# Substitutions in a nanobody designed against SixA

The target was SixA, a putative phosphohistidine phosphatase from Desulfovibrionaceae; the sequence used may be a single domain of it. The site spanned an exposed strand and the helices beside it.

Target sequence: MLIHLMQHGACLPKEVNPNQPLSPVGREQVEKSARAAAILGLRFQLVAASSKVRSIQTAEIMAGQTGYPVERIVVTDAVKAMAPTAETINFIREYEGLDSILITGHLPSLALLASAILSPGRHVEVRVENGGLMQLGLEPGKSAGTLNWALTPTQLTVLAGS

Starting nanobody (VHH): QVQLVESGGGLVQPGGSLRLSCAASGSFSENSIFGWYRQAPGKQRELVAHITSTGFTNYADSVKGRFTISRDNAKNTVYLQMNSLKPEDTAVYYCNETERGYVDSKGRPREGITSWGQGTQVTVSS

Computed backbone of the complex, before any changes:
Amino acid sequence: MLIHLMQHGACLPKEVNPNQPLSPVGREQVEKSARAAAILGLRFQLVAASSKVRSIQTAEIMAGQTGYPVERIVVTDAVKAMAPTAETINFIREYEGLDSILITGHLPSLALLASAILSPGRHVEVRVENGGLMQLGLEPGKSAGTLNWALTPTQLTVLAGS
Amino acid sequence: QVQLVESGGGLVQPGGSLRLSCAASGSFSENSIFGWYRQAPGKQRELVAHITSTGFTNYADSVKGRFTISRDNAKNTVYLQMNSLKPEDTAVYYCNETERGYVDSKGRPREGITSWGQGTQVTVSS
Repeated sequence: MLIHLMQHGACLPKEVNPNQPLSPVGREQVEKSARAAAILGLRFQLVAASSKVRSIQTAEIMAGQTGYPVERIVVTDAVKAMAPTAETINFIREYEGLDSILITGHLPSLALLASAILSPGRHVEVRVENGGLMQLGLEPGKSAGTLNWALTPTQLTVLAGS
Repeated sequence: QVQLVESGGGLVQPGGSLRLSCAASGSFSENSIFGWYRQAPGKQRELVAHITSTGFTNYADSVKGRFTISRDNAKNTVYLQMNSLKPEDTAVYYCNETERGYVDSKGRPREGITSWGQGTQVTVSS
């Protein structure tokens, strides 16, 4: 199974908007990242987001560019910023019959999830940036996955211009 | 639990305009997704447009540039502005509301729920 991890785009401060939606800059970056995903030919059988507006907005932009129906985005507590890694892995395992999934998540849980999939039992530092995209492979019954690629927001912006 | 009432359908000449309204009432969230669908005789119901609570919009290719979906949260009403109407736009138009599927922290799923209005007829003919 291919697991795509994306941190939500940059958001407004709570002082400007308590719901912290995507900022104009964050939305623009996610739009470029989603266009890059479409150019790469990425398709998802599941798109999952947390209940945070910024996570849902990021998922909606990704879904719209990759042909995923926005009404089928699944909302879950399992991908919150402070979600325990075991809960996120259990959520992913419920969907192991699928070929490709996307999670629009948060730090620190997204980096901890990537570390746990790539290096069970030993923490590795994984850099995750707002609007960046990472593809992991995890096969049913395997305890460790693979890193296929990771693209920064800057690299995704370059791809979106191609 | 969501009640949806469409209005604004009718007979219009090709090139004309109509504005459909969908009044929503009952128990629904601010995170609800509203959609317009249409069904012509002998055809399957097809998506026309969606609007999400975040303002994200999506359109069928056949209506892009001619139709606009909008949402007034204060009135709990969704609109479909239909311009440059063509005979192929003739159909019964349905509004719907979708609550997305949800999985809690314990892994318990709640499936998404879709509620439909009764529909309003739009007829485009000379």

Residues are numbered sequentially along each chain, not by an antibody scheme. Every structure and binding effect described here was computed, not measured. A script chose each substitution and applied it to the running best, initially the starting design.

## Step 1: Y102L

Binder Y102, in CDR3, rested on target V75 and hydrogen-bonded to target D77. Leucine here gave a large predicted loss. The variant could not be placed reliably, so its contacts were unknown. Losing both the ring and the hydroxyl was the likely cause.

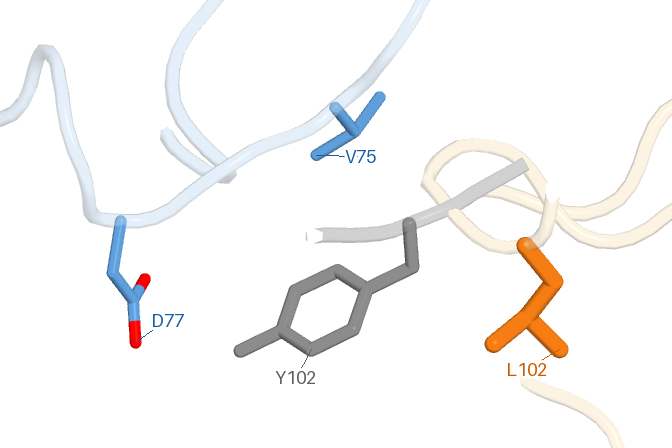
Y102L beside target V75 and D77, with the old side chain gray, the new one orange and target residues blue. Each close-up shows one of several predicted models, with close polar atoms joined by dashes; the text follows the consensus of the predictions, so the two can differ.

## Step 2: Y102H

Histidine replaced the same tyrosine, which touched target V75 and D77. The variant scored far below the running best. H102 still met V75 but made no hydrogen bond to D77, and binder F56 lost contact with target E60. A ring alone seemed insufficient without tyrosine's far-reaching hydroxyl.

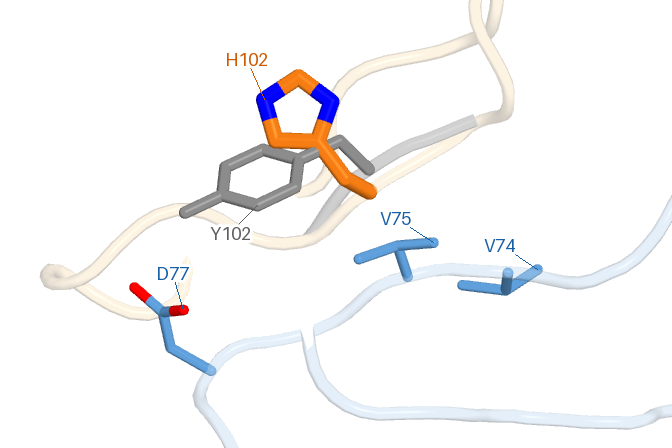
Y102H with target V74, V75 and D77.

## Step 3: G101P

Binder G101, in CDR3, formed a backbone hydrogen bond with target V75. With proline there, predicted binding was about unchanged, and glycine stayed.

P101 lay against target R72 and V74, but proline has no amide hydrogen to donate, and the backbone bond disappeared. Binder V103 also lost its bond to V75, and binder Y102 its contacts. New contacts may have compensated: binder T54, P109 and E111 reached target I56, Y95 and R72, respectively.

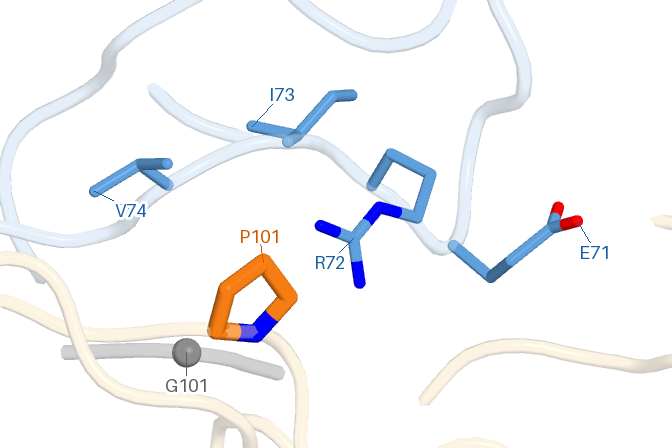
G101P with target E71, R72, I73 and V74.

## Step 4: G101E

The same glycine, held to target V75 through its backbone, became glutamate. This variant was expected to be a stronger binder and became the running best. E101 kept the backbone bond and added packing against target V74. It probably helped by reaching V74 without disturbing the strand pairing as proline had.

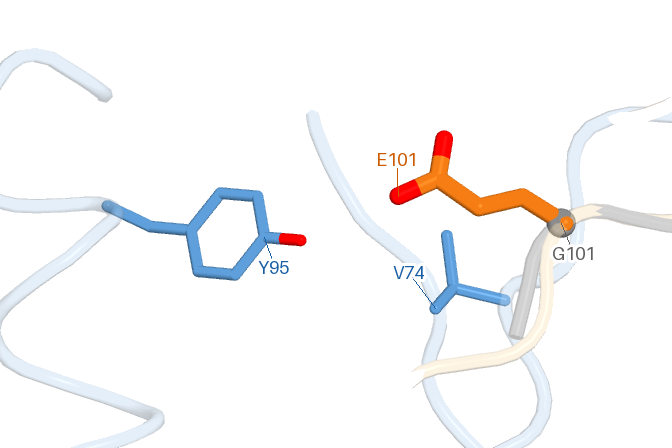
G101E with target V74 and Y95.

## Step 5: R100Y

Binder R100, in CDR3, formed a salt bridge with target E60, hydrogen-bonded to the target's V70 backbone and touched its I73. Tyrosine made the design far less likely to bind, by the model. No dependable arrangement of the complex emerged. Arginine's charge and reach may have helped anchor the loop.

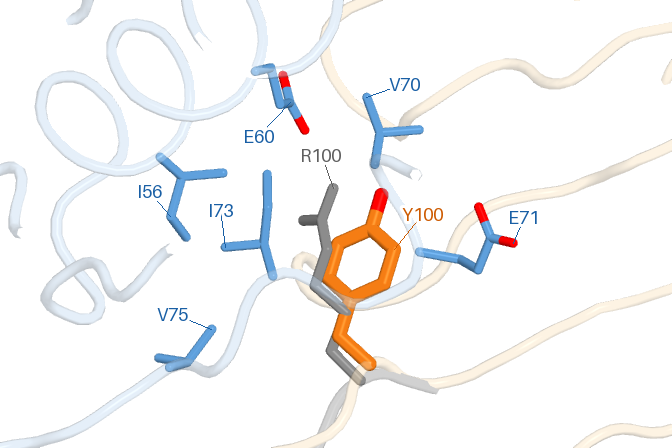
R100Y laid onto the earlier design's pose, near target E60, V70 and I73.

## Step 6: T52D

In CDR2, binder T52 sat against target E60 and hydrogen-bonded to it. The aspartate variant was predicted to bind much more weakly. D52 put a negative charge close to E60, and binder T54 lost its contacts with target Q57 and E60. Repulsion was the likely cause, and new packing on target V53 and V70 did not offset it.

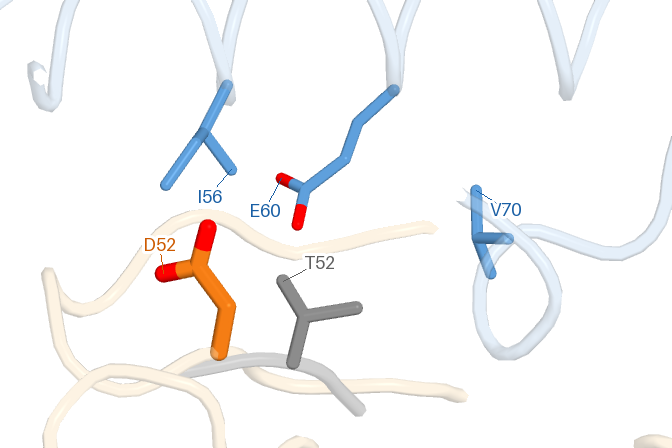
T52D with target I56, E60 and V70.

## Step 7: S105A

In the running best, CDR3 residue S105 only grazed target D77 and E87. Alanine scored about level with it and was not kept. A105 made the same marginal contacts, suggesting that the serine hydroxyl contributed little.

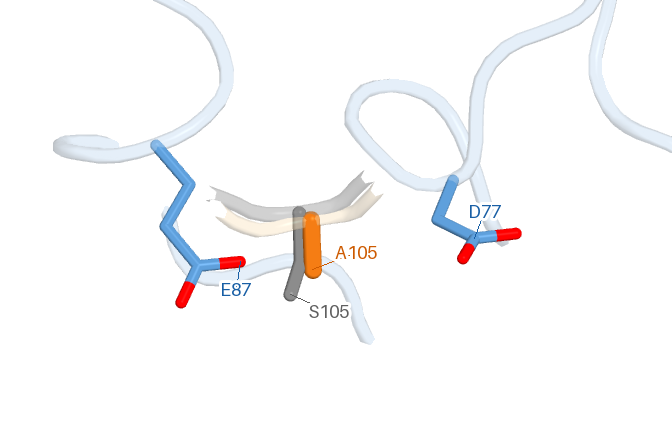
S105A with target D77 and E87.

## Step 8: T52M

Methionine replaced binder T52, a hydrogen-bond partner of target E60. The result was a predicted loss. M52 spread across target E60, V70 and E71 but made no hydrogen bond. Broader packing was apparently a poor trade for a small, well-placed hydroxyl.

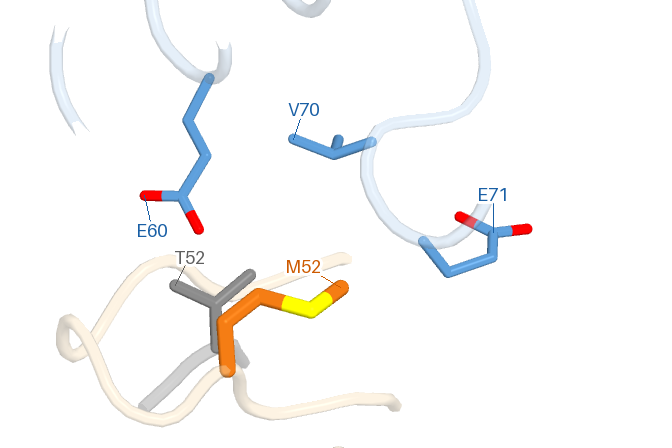
T52M with target E60, V70 and E71.

## Step 9: P109R

Binder P109, in CDR3, had no consistent contact with the target. The arginine variant was predicted to bind more tightly, and P109R joined G101E in the running best.

R109 only brushed target E94. Binder S105 regained a backbone hydrogen bond to target D77, while binder T54 lost its packing on target E60. Attraction to E94 or a loop freed from proline's constraint might have helped, but the contacts did not settle the cause.

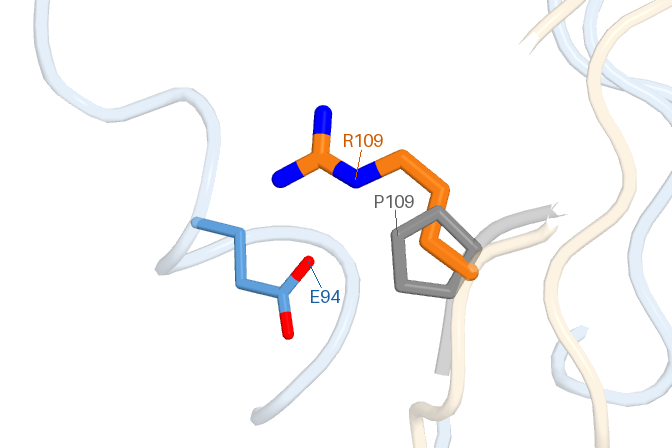
P109R with target E94.

## Step 10: F56K

Binder F56, in CDR2, lay against target E60 and V70. Substituting lysine brought a large predicted loss. K56 found no lasting contact, and the nanobody docked differently. The ring probably supplied a flat, nonpolar surface that a flexible, charged chain could not, even with an acidic residue nearby.

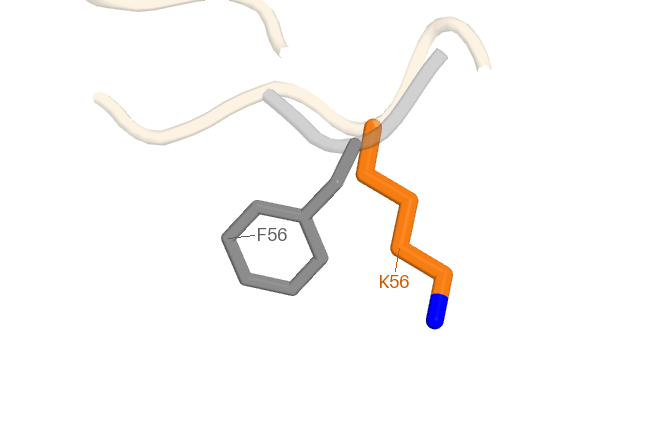
F56K, with the old binder laid onto the new pose and no target residue close enough to draw.

## Step 11: S105R

Binder S105, now bonded through its backbone to target D77, became arginine. There was no clear predicted gain or loss, so serine stayed. R105 touched target D77, P84 and E87 and formed a salt bridge with E87, but the backbone bond was gone. These changes may have cancelled out, and exposed salt bridges often add little.

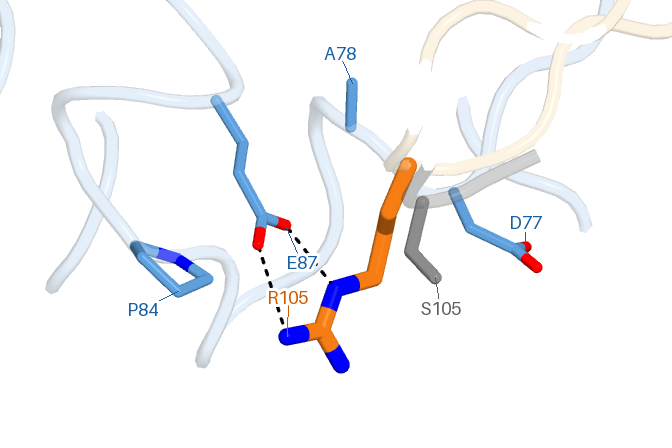
S105R with target D77, P84 and E87.

## Step 12: T52N

Asparagine replaced binder T52, which both packed against and hydrogen-bonded to target E60. The variant was expected to be a weaker binder. N52 kept the hydrogen bond but not the packing. Binder T54 lost its contact with target Q57 and its bond to E60, and binder F56 left target V70. Threonine's compact shape therefore seemed to matter along with its polarity.

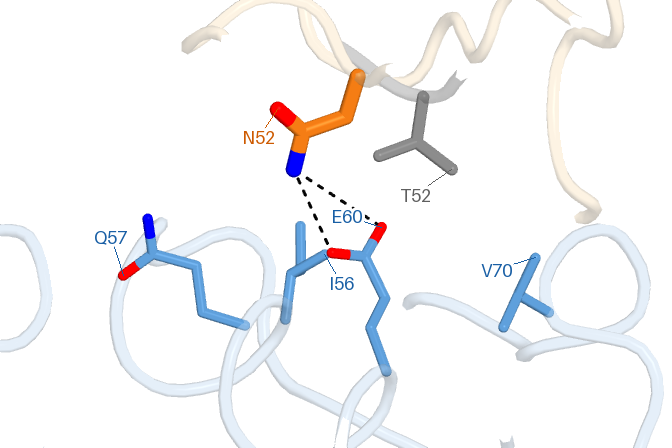
T52N with target Q57, E60 and V70.

## Step 13: T54I

Binder T54, in CDR2, touched target I56 and Q57 and hydrogen-bonded to target E60. With isoleucine, the design scored below the running best. I54 rested against Q57 and E60 without the hydrogen bond, and binder T98 lost contact with target E71. Both side chains are β-branched, so the missing hydroxyl was a plausible cause, as was the added bulk.

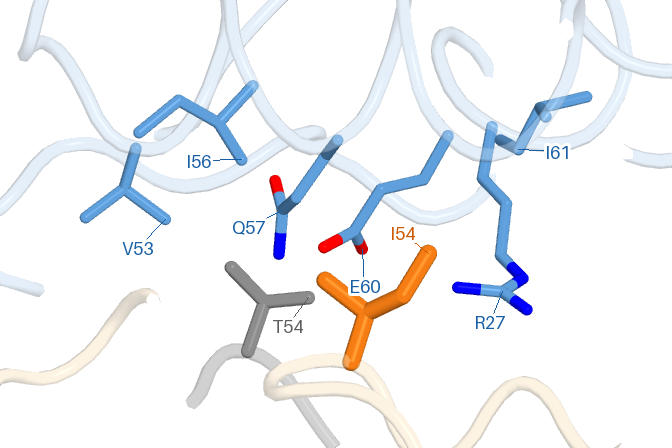
T54I with target I56, Q57 and E60.

## Step 14: R100Y

Tyrosine was tried again at binder position 100, now with P109R present. Here R100 bridged to target E60, bonded to the target's V70 backbone and touched its I73 and V75. The variant was predicted to bind more weakly than the running best.

Y100 hydrogen-bonded to E60 and lay against target E71, I73 and V75, while binder T98 lost E71. A neutral hydrogen bond apparently could not replace the salt bridge and the bond to V70. The drop was smaller than in step 5, perhaps because R109 helped hold the loop in place.

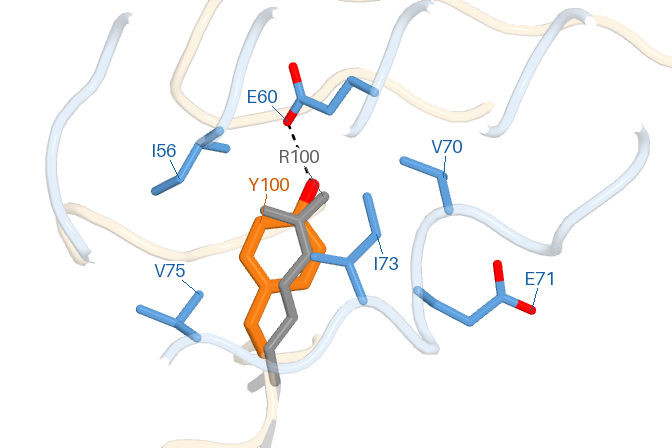
R100Y with target E60, V70, E71, I73 and V75.

## Step 15: R100N

Binder R100, which spanned target E60, V70, I73 and V75, was shortened to asparagine. The design scored far below the running best. Its placement was too uncertain for contacts to be read. A short, neutral side chain presumably could not connect E60 with the V70 backbone.

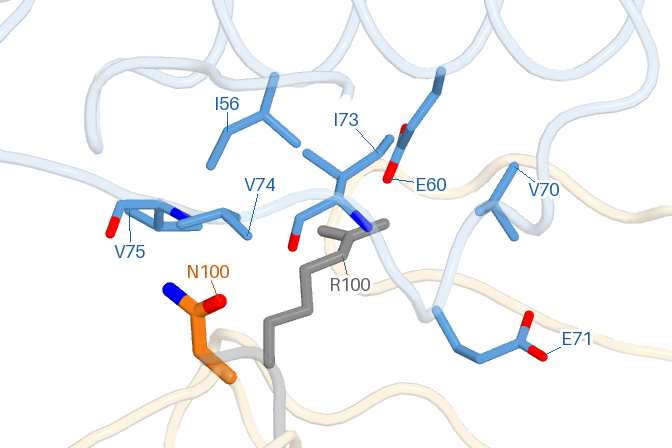
R100N laid onto the earlier design's pose, near target E60, V70, I73 and V75.

## Step 16: I33V

Binder I33, in CDR1, leaned on target E71. Trimming it to valine gave a predicted gain, and the substitution was kept. V33 still touched E71, while binder T52 gained packing on target V70 and binder R100 on E71. The smaller side chain may have let its neighbours settle closer.

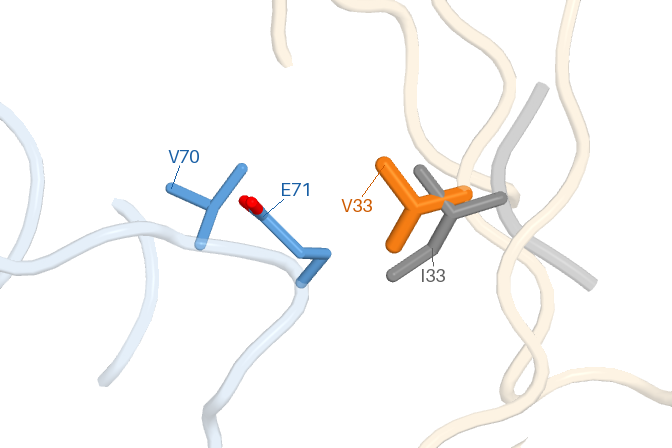
I33V with target V70 and E71.

## The best design

The overall best carried I33V, G101E and P109R. It was expected to be a much stronger binder than the starting design, and its interface was modelled with confidence. In this structure, binder R109 formed a salt bridge with target E94 and a hydrogen bond to target Y95, a closer engagement than in step 9.

Final sequence: QVQLVESGGGLVQPGGSLRLSCAASGSFSENSVFGWYRQAPGKQRELVAHITSTGFTNYADSVKGRFTISRDNAKNTVYLQMNSLKPEDTAVYYCNETEREYVDSKGRRREGITSWGQGTQVTVSS

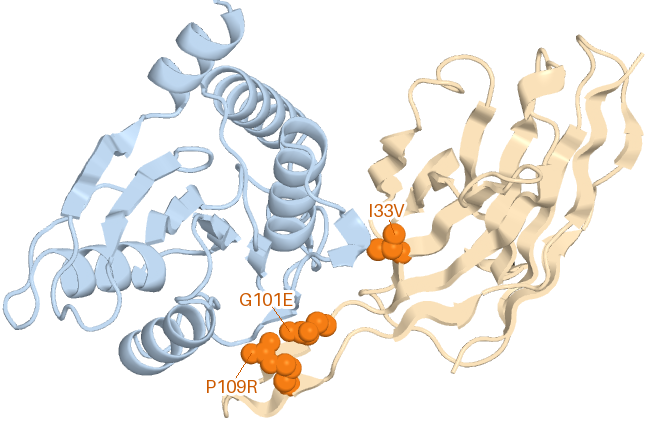
The final complex, with the target pale blue, the binder pale orange and the side chains from I33V, G101E and P109R as orange spheres.

## What this target wants from a binder

The predictions favored surrounding target E60 with a positive charge and compact hydrogen-bond donors: arginine at binder position 100 and threonines at 52 and 54. Beside them, they favored the ring of binder F56 over target V70, and valine over isoleucine at binder position 33, facing target E71.

Along the target's V74 to D77 stretch, they favored backbone pairing through binder positions 101 and 103, a side chain at 101 that packs while preserving that pairing, and tyrosine at 102 to reach D77. Arginine was preferred to proline at binder position 109, near target E94, whereas binder position 105 accepted small and large side chains alike.

The changes to avoid in the binder, by the model, were a negative charge beside target E60, neutral replacements for R100, lysine in place of F56, and loss of the hydroxyl-bearing side chains at 52, 54 and 102. Extra contacts gave no predicted gain when they cost the substituted residue an existing hydrogen bond.